# Substitutions in a nanobody designed against an EthD family reductase

The target is an EthD family reductase from Pseudonocardia, possibly just one domain of it: MYLLTATYAHPDDPERFLAHFRDVHSPIVRRFPGLRHLSWSRCETADGTPPPDHLIARVGFADRESALAALASPAGKEAVDDLALFAGAGVRIDLGEEVVEL

The starting binder is a nanobody (VHH): EVQLLESGGGLVQPGGSLRLSCAASGRTFNLFSIGWFRQAPGKGREFVATINTDGSTTYYGDSVKGRFTISRDNSKNTAYLQMNSLRAEDTAVYYCAALIRFFPLSSDEEKYWYWGQGTQVTVSS

Folding the sequences together gives this model.
């Protein structure tokens, strides 16, 4: 798969962040053309100290062309618009081919 | 949605300088390439300059090369256009525009997703 990975910084209000992410942002992403995978993890550490980042989401497509087409779509623009509403602490977005080892 | 606000326009004499700013809302500015365009009265929009997300790559329109410098400060969510050696033909409304970084830098206004409302620059003696 080809992954769009979004890494979110720690928000002022983690519960509000998660509610918006789950109830508003994720449904927008589910409408991406060519979407094959959507998953996310709340970050943690083994010793209970704060992790570097808050949440990491993974959005999967067949290839690079499919991922870029989804970003260019109305749903893709809507998702980028929505980042301003809940990702105010910051977000990094990376693209890359997933190499599956198992 | 990303909101862009231009500032720093005004009246200046020929040969003078101005610095325009384009401030972006929120902390997603690092996701965007920034372009500057201008529109003189009765004319179409003209490409001025563009800069990628980290400032490492810039392009300029032929009419402004050597006189204008685009830059950005991602810690302030702001892009800048330094305009030197201004001429009467530089008189226009200047717009900043944004495009998400996964697409190539472009001089084509139709590629840009977000637009400011513009700031007036007038070069007159």
């Amino acid at each position: 798969m080809y992954l769009l990975t979004a890494t979110y910084a720690h928000p002022d209000d983690p519960e509000r962040f998660l509610a918006h992410f789950r109830d508003v942002h994720s449904p927008i992403v589910r409408r991406f053309p060519g979407l094959r995978h959507l998953s996310w993890s709340r970050c943690e550490t083994a010793d209970g100290t704060p992790p570097p980042d808050h949440l990491i989401a993974r959005v999967g497509f067949a290839d690079r062309e499919s991922a870029l087409a989804a970003l260019a779509s109305p749903a893709g623009k809507e998702a980028v618009d929505d980042l301003a509403l809940f990702a105010g602490a910051g977000v990094r977005i990376d693209l890359g081919e997933e190499v599956v080892e198992l | 949605e990303v909101q862009l606000l231009e500032s720093g326009g005004g009246l200046v004499q020929p040969g003078g300088s101005l610095r325009l700013s384009c401030a972006a809302s929120g902390r997603t500015f690092n996701l965007f390439s920034i372009g500057w365009f201008r529109q003189a009265p009765g004319k179409g929009r003209e490409f001025v300059a563009t800069i990628n997300t980290d400032g490492s790559t810039t392009y300029y329109g032929d009419s402004v090369k050597g006189r204008f410098t685009i830059s950005r400060d991602n810690s302030k969510n702001t892009a800048y256009l330094q305009m030197n050696s201004l001429r009467a033909e530089d008189t226009a409304v200047y717009y900043c525009a944004a495009l998400i970084r996964f697409f190539p830098l472009s001089s084509d206004e139709e590629k840009y997703w977000y637009w400011g409302q513009g700031t007036q620059v007038t070069v007159s003696s």

Residues are numbered sequentially along each chain, without an antibody numbering scheme. Every structure and outcome here reflects a computed picture of the interface, not a laboratory measurement.

The site on the target includes helical residues L68, L71, A72, K77, V80, D81, L83 and A84, strand residues V91, I93 and L95, and loop residues A87, G88 and G90. The nanobody meets it with CDR1, CDR3 and its first framework residue, E1, whose backbone forms a hydrogen bond with that of the target's D81. Each trial alters the binder and is compared with the best design so far.

## Trial 1: I100F

What happens when the isoleucine at CDR3 position 100 becomes phenylalanine? Predicted binding is stronger.

The binder's I100 rests against the target's V80. F100 keeps that contact and also reaches L71 and I93, spanning the space between helix and strand. These neighbours are all nonpolar, so the larger ring probably buries hydrophobic surface that isoleucine leaves uncovered. The substitution is carried forward.

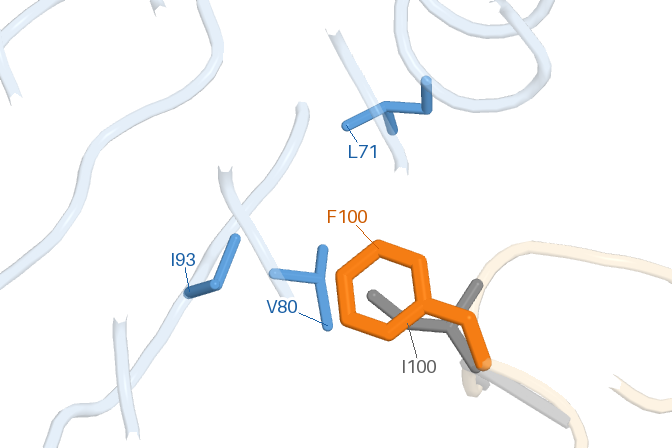
I100F beside the target's L71, V80 and I93, with the old side chain gray, the new one orange and target residues blue. The close-ups each come from a single predicted structure, whose polar contacts are dashed; the discussion ignores those that don't recur across predictions.

## Trial 2: R101H and S107P

How does the design fare with histidine at 101 and proline at 107, both in CDR3? Computed binding goes down.

The binder's R101 makes a hydrogen bond to the backbone of the target's I93, whereas H101 only grazes that residue here. Neither serine nor proline at 107 has a consistent target contact. The lost bond could explain the decline, but proline also restricts a loop's shape, and this trial cannot separate the effects. Neither substitution is kept.

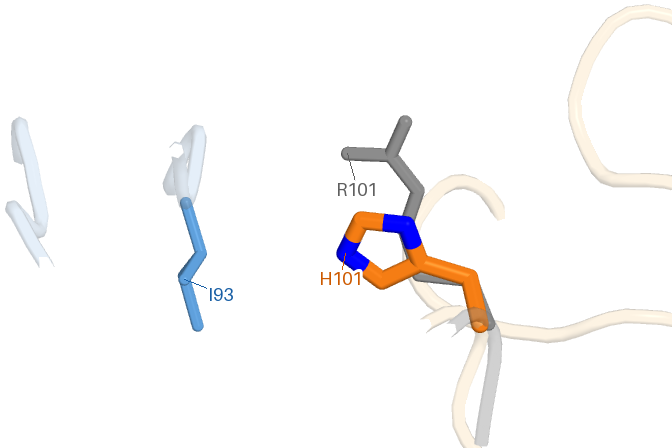
R101H next to the target's I93.

## Trial 3: N30D and F103A

What follows from aspartate at CDR1 position 30 together with alanine at CDR3 position 103? Predicted binding is far weaker.

Beforehand, the binder's N30 brushes the target's V91, and F103 lies against the helical L71 and A72. Afterwards, the nanobody cannot be placed with confidence, so its new contacts are unknown. Removing a large hydrophobic ring is a plausible cause, as is adding a charge near a nonpolar residue. Both substitutions are dropped.

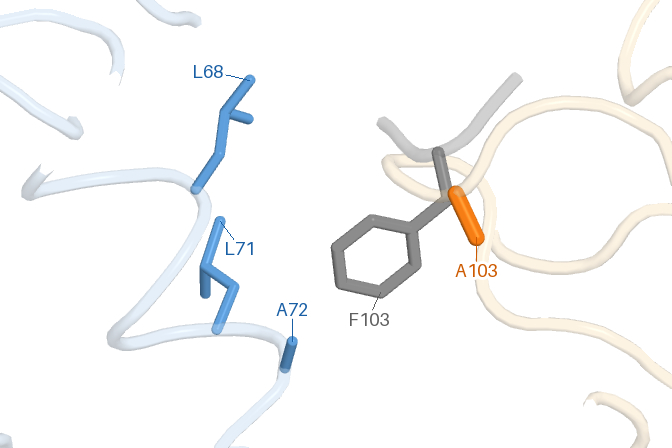
F103A with the target's L68, L71 and A72.

## Trial 4: F100I and R101L

What if CDR3 position 100 returns to isoleucine while 101 becomes leucine? The result is a poorer predicted binder.

The binder's I100 again reaches only the target's V80, giving up L71 and I93. L101 loses arginine's hydrogen bond to the I93 backbone and finds no lasting contact in its place. Trial 1 suggests that the reversal at 100 accounts for at least some of the loss, leaving leucine's share uncertain. F100 and R101 stay.

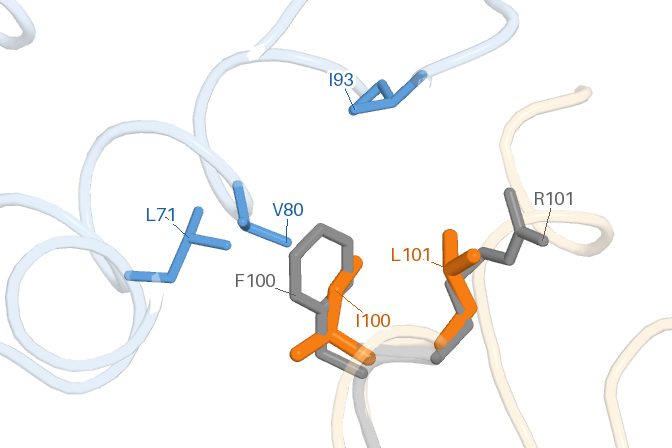
F100I and R101L near the target's L71, V80 and I93.

## Trial 5: W113Y

How does tyrosine compare with tryptophan at CDR3 position 113? The modelled interaction gets much weaker.

The binder's W113 leans on the target's K77 and V80. A broad indole ring suits both valine and the hydrocarbon stretch of lysine. With Y113, no reliable binding arrangement emerges, which suggests that a smaller ring tipped with a hydroxyl cannot cover this helical surface in the same way. Tryptophan is retained.

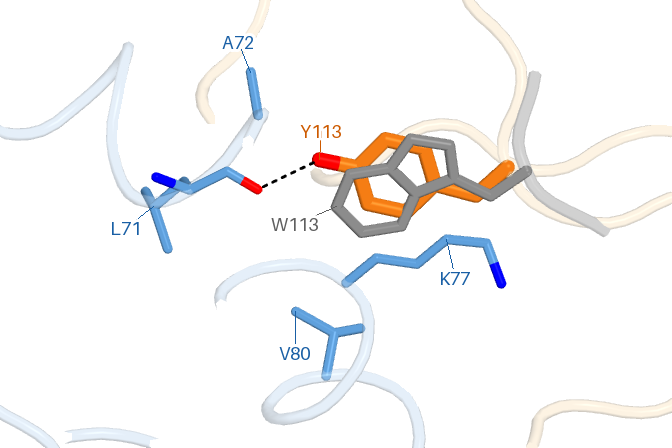
W113Y among the target's L71, A72, K77 and V80.

## Trial 6: Y114L

What does leucine do in place of the tyrosine at CDR3 position 114? It is predicted to diminish binding sharply.

The binder's Y114 both lies against the target's D81 and forms a hydrogen bond with it. L114 is shorter, has no polar group to offer an aspartate, and scarcely reaches it. Elsewhere, the binder's F103 gains contact with the target's L68, and W113 with L71, but this apparently does not make up for the loss at D81. Y114 stays.

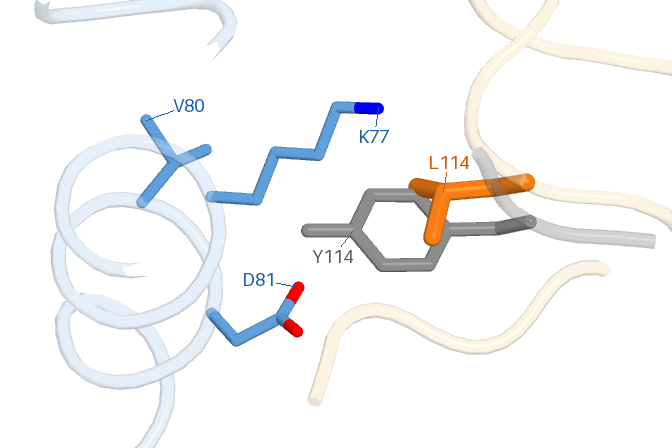
Y114L with the target's K77, V80 and D81.

## Trial 7: R27F

What is the effect of exchanging arginine for phenylalanine at CDR1 position 27? Predicted binding is weaker.

The binder's R27 skims the target's G88, A89 and G90, a loop with little side-chain surface for a ring to settle against. F27 makes no consistent contact, and the binder's E1 loses its backbone hydrogen bond to the target's D81. The ring may disturb how this edge of the nanobody sits. It is not carried forward.

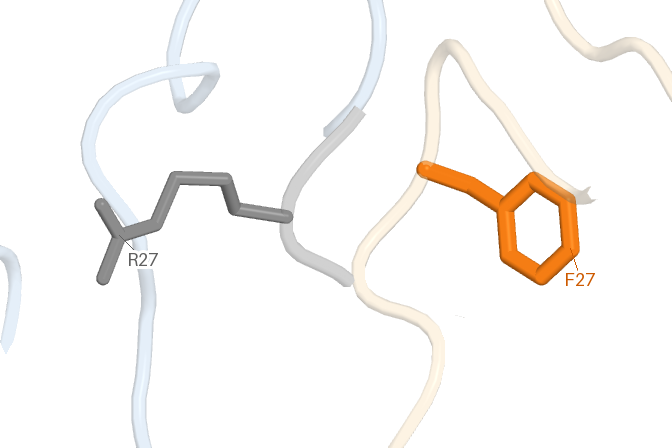
R27F, with the old binder laid onto the new pose and no target residue close enough to be drawn.

## Trial 8: R101H

What does histidine at CDR3 position 101 do by itself? Computed binding goes down.

Like R101, the binder's H101 forms a hydrogen bond to the backbone of the target's I93, and it adds close packing with that residue. The contacts therefore do not explain the decline. The result does show that, in this design, histidine is unfavorable even without the proline of trial 2. R101 remains.

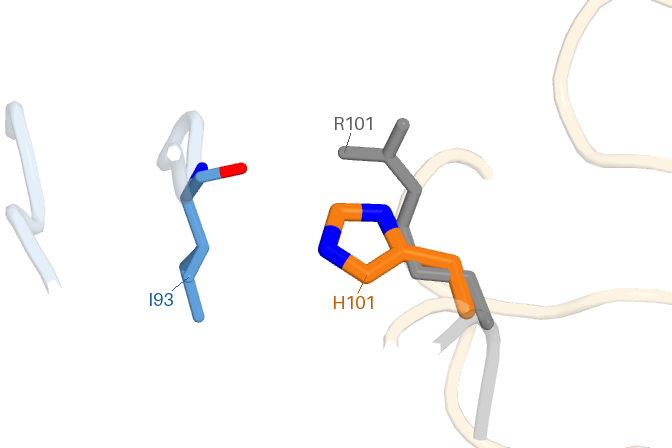
R101H alongside the target's I93.

## Trial 9: F100Y

What happens when the ring at CDR3 position 100 gains a hydroxyl? The design becomes a far poorer predicted binder.

The binder's F100 nestles among the target's L71, V80 and I93, while the Y100 variant yields no trustworthy placement. None of those side chains can form a hydrogen bond with a hydroxyl, so burying one there is probably costly, and the extra length may also crowd the space. F100 is kept.

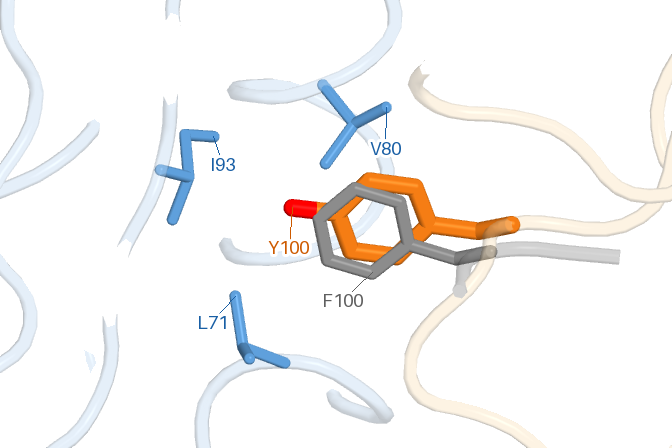
F100Y with the target's L71, V80 and I93.

## Trial 10: E110D

How does shortening the acidic side chain at CDR3 position 110 affect the design? Predicted binding is about the same.

Neither E110 nor D110 of the binder has a persistent contact with the target. The substitution preserves the negative charge and seems to leave the interface with little to respond to. The best design so far keeps E110.

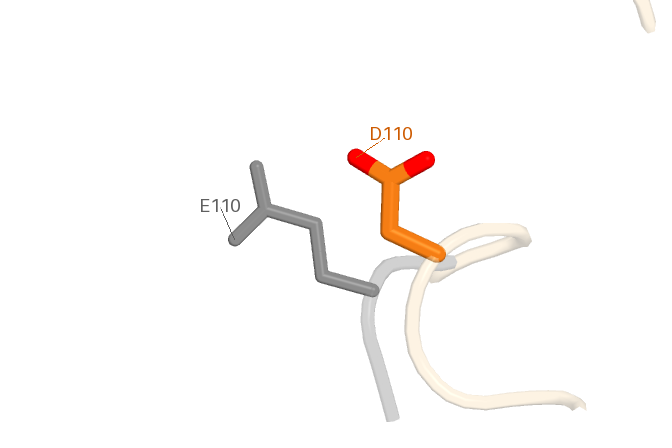
E110D, with no target residue near enough to be drawn.

## Trial 11: R27G and F102V

What comes of glycine at CDR1 position 27 combined with valine at CDR3 position 102? The pair is predicted to boost binding.

The binder's F102 contacts the target's L71, I93 and L95. The smaller V102 keeps L71 and L95, trading I93 for L68, so it still has hydrophobic partners. G27 lightly touches the target's A87, G88 and G90, much as arginine skims that loop. In CDR1, T28 gains contact with the target's L83, and L31 with V91.

Less bulk may let both binder loops settle more snugly, but neither substitution is tested alone, so the credit belongs to the pair. Both are carried forward.

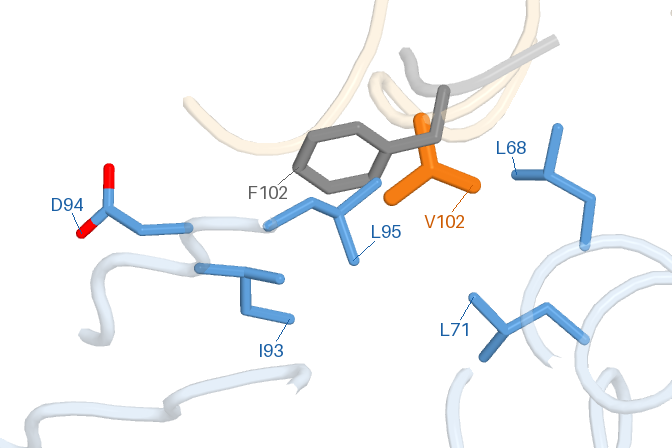
F102V with the target's L68, L71, I93, D94 and L95.

## Trial 12: L31M

How does methionine compare with leucine at CDR1 position 31? The modelled interaction gets weaker.

The binder's M31 contacts the target's V91 and I93, just as L31 does. The differences lie nearby: T28 leaves the target's L83, and the hydrogen bonds from the binder's N30 and R101 to the backbone of V91 and I93, respectively, disappear. The longer side chain may shift the binder against the strand. L31 stays.

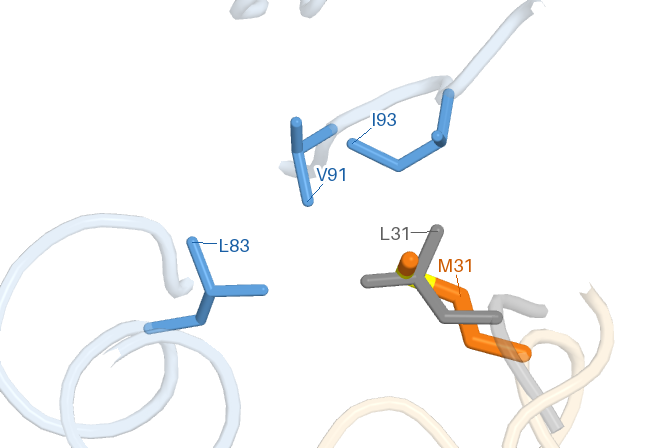
L31M beside the target's L83, V91 and I93.

## Trial 13: F32I

What if the phenylalanine at CDR1 position 32 becomes isoleucine? Computed binding goes down steeply.

The binder's F32 presses against the target's V80, but I32 holds no regular target contact. The binder also loses E1's backbone bond to D81 and T28's contact with L83. Isoleucine is hydrophobic too, so the ring's reach and shape are probably what matter, perhaps also for supporting CDR1. F32 is retained.

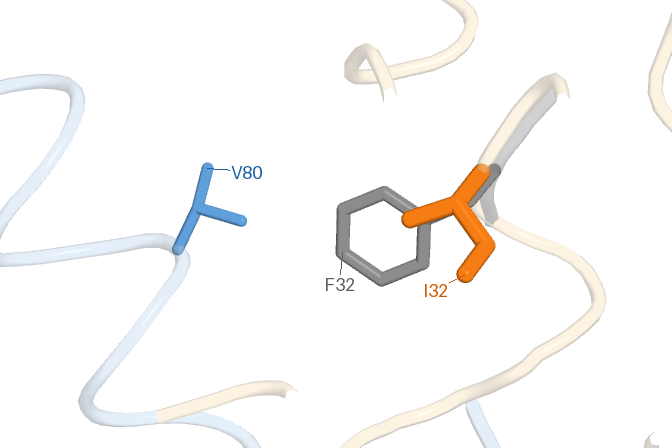
F32I next to the target's V80.

## Trial 14: L31F

What does an aromatic ring do at CDR1 position 31? Predicted binding is much weaker.

The binder's F31 keeps leucine's contacts with the target's V91 and I93 and adds L83, while Y114 gains K77. However, T28 loses L83, and the hydrogen bonds from the binder's E1 and N30 to the target's backbone at D81 and V91 are gone. As with methionine, a side chain that extends further seems to displace its neighbours. Leucine remains.

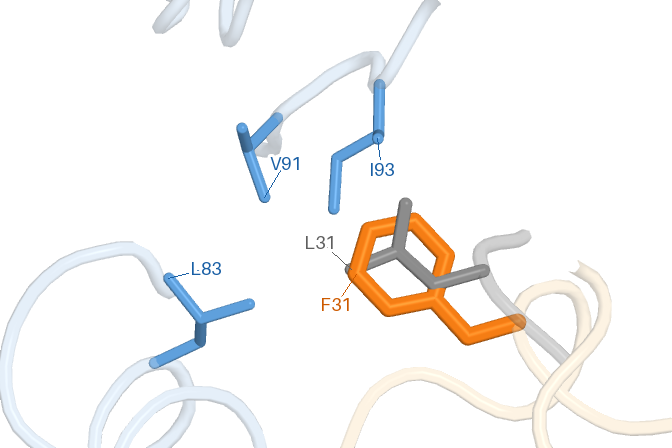
L31F among the target's L83, V91 and I93.

## Trial 15: R101H

How does histidine at CDR3 position 101 fare in the design that now carries G27 and V102? The result is a better predicted binder.

The binder's H101 preserves arginine's hydrogen bond to the backbone of the target's I93 and adds close contact with that residue. Trial 8 shows the same contacts with the opposite outcome, so they cannot be the whole explanation. Perhaps the neighbouring V102, which no longer lies against I93, leaves histidine more room, though G27 could also contribute. H101 is carried forward.

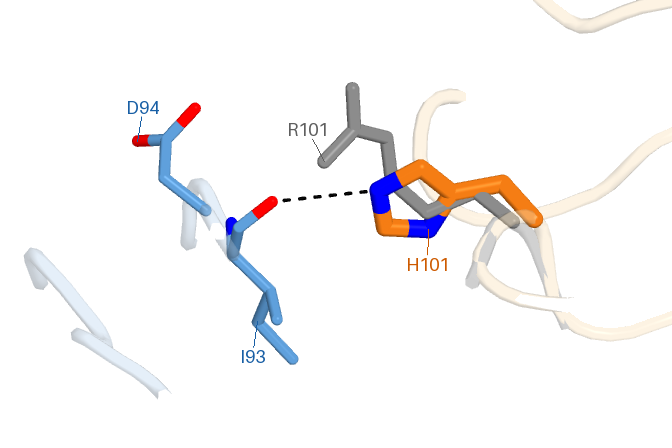
R101H with the target's I93 and D94.

## Trial 16: L31M and T57S

What follows from methionine at CDR1 position 31 together with serine at CDR2 position 57? The combination is predicted to diminish binding.

The binder's M31 retains leucine's contacts with the target's V91 and I93 and adds L83. Meanwhile, T28 loses L83, and E1 and N30 lose their hydrogen bonds to the target's backbone. Neither threonine nor serine at 57 engages the target consistently. Methionine is the likelier cause, since it causes a decline by itself in trial 12. Neither substitution is kept.

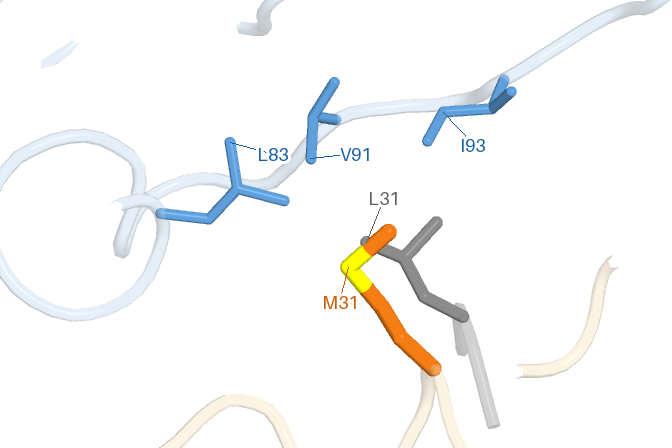
L31M near the target's L83, V91 and I93.

## Trial 17: K111E

What is the effect of reversing the charge at CDR3 position 111? Computed binding is essentially unchanged.

Neither K111 nor E111 of the binder has a lasting target contact. The model does lose the hydrogen bonds from the binder's E1 to the target's D81 and from N30 to V91, along with L31's contact with V91. These losses do not explain the level outcome, and they caution against blaming earlier declines on those bonds alone. K111 stays.

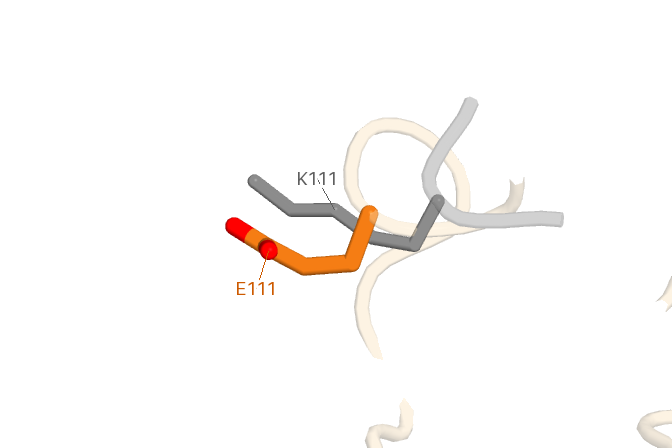
K111E, with no target residue close enough to be drawn.

## The best design

The best design overall comes from trial 15 and carries R27G, I100F, R101H and F102V. Its predicted binding is far stronger than that of the starting nanobody, and its interface is modelled with confidence.

Its sequence is: EVQLLESGGGLVQPGGSLRLSCAASGGTFNLFSIGWFRQAPGKGREFVATINTDGSTTYYGDSVKGRFTISRDNSKNTAYLQMNSLRAEDTAVYYCAALFHVFPLSSDEEKYWYWGQGTQVTVSS

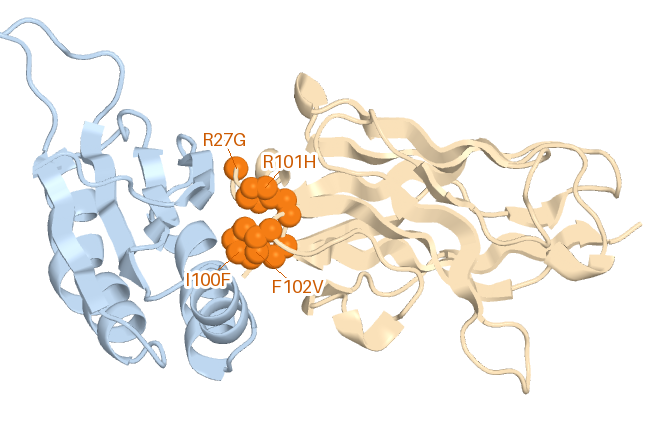
The whole final complex, with the target pale blue, the binder pale orange and the side chains that differ from the start as orange spheres.

## What this target wants from a binder

The predictions favor well-fitted hydrophobic side chains across the target's helices and strand. At binder position 100, phenylalanine bridges the target's L71, V80 and I93, where isoleucine falls short and tyrosine fares badly. The binder's F32 and W113 cover the target's V80, with W113 also against K77, and the smaller replacements tried at each are heavily disfavored. The binder's F103 covers L68, L71 and A72, although its importance is tested only alongside another substitution.

Elsewhere, the predictions favor moderate size. Leucine at binder position 31 suits the target's V91 and I93 better than methionine or phenylalanine does. Valine at 102, facing the target's L68, L71 and L95, is favored in combination with glycine at 27, whereas phenylalanine at 27 is disfavored.

The preferred polar contacts are a tyrosine at binder position 114 for the target's D81 and a hydrogen bond from position 101 to the backbone of I93. Histidine is favored at 101 only once G27 and V102 are present. The substitutions tried at 110 and 111 make little difference. Overall, the predictions argue against burying a hydroxyl among nonpolar residues, shrinking the aromatics at 32, 113 and 114, and adding bulk that gains a contact at its neighbours' expense.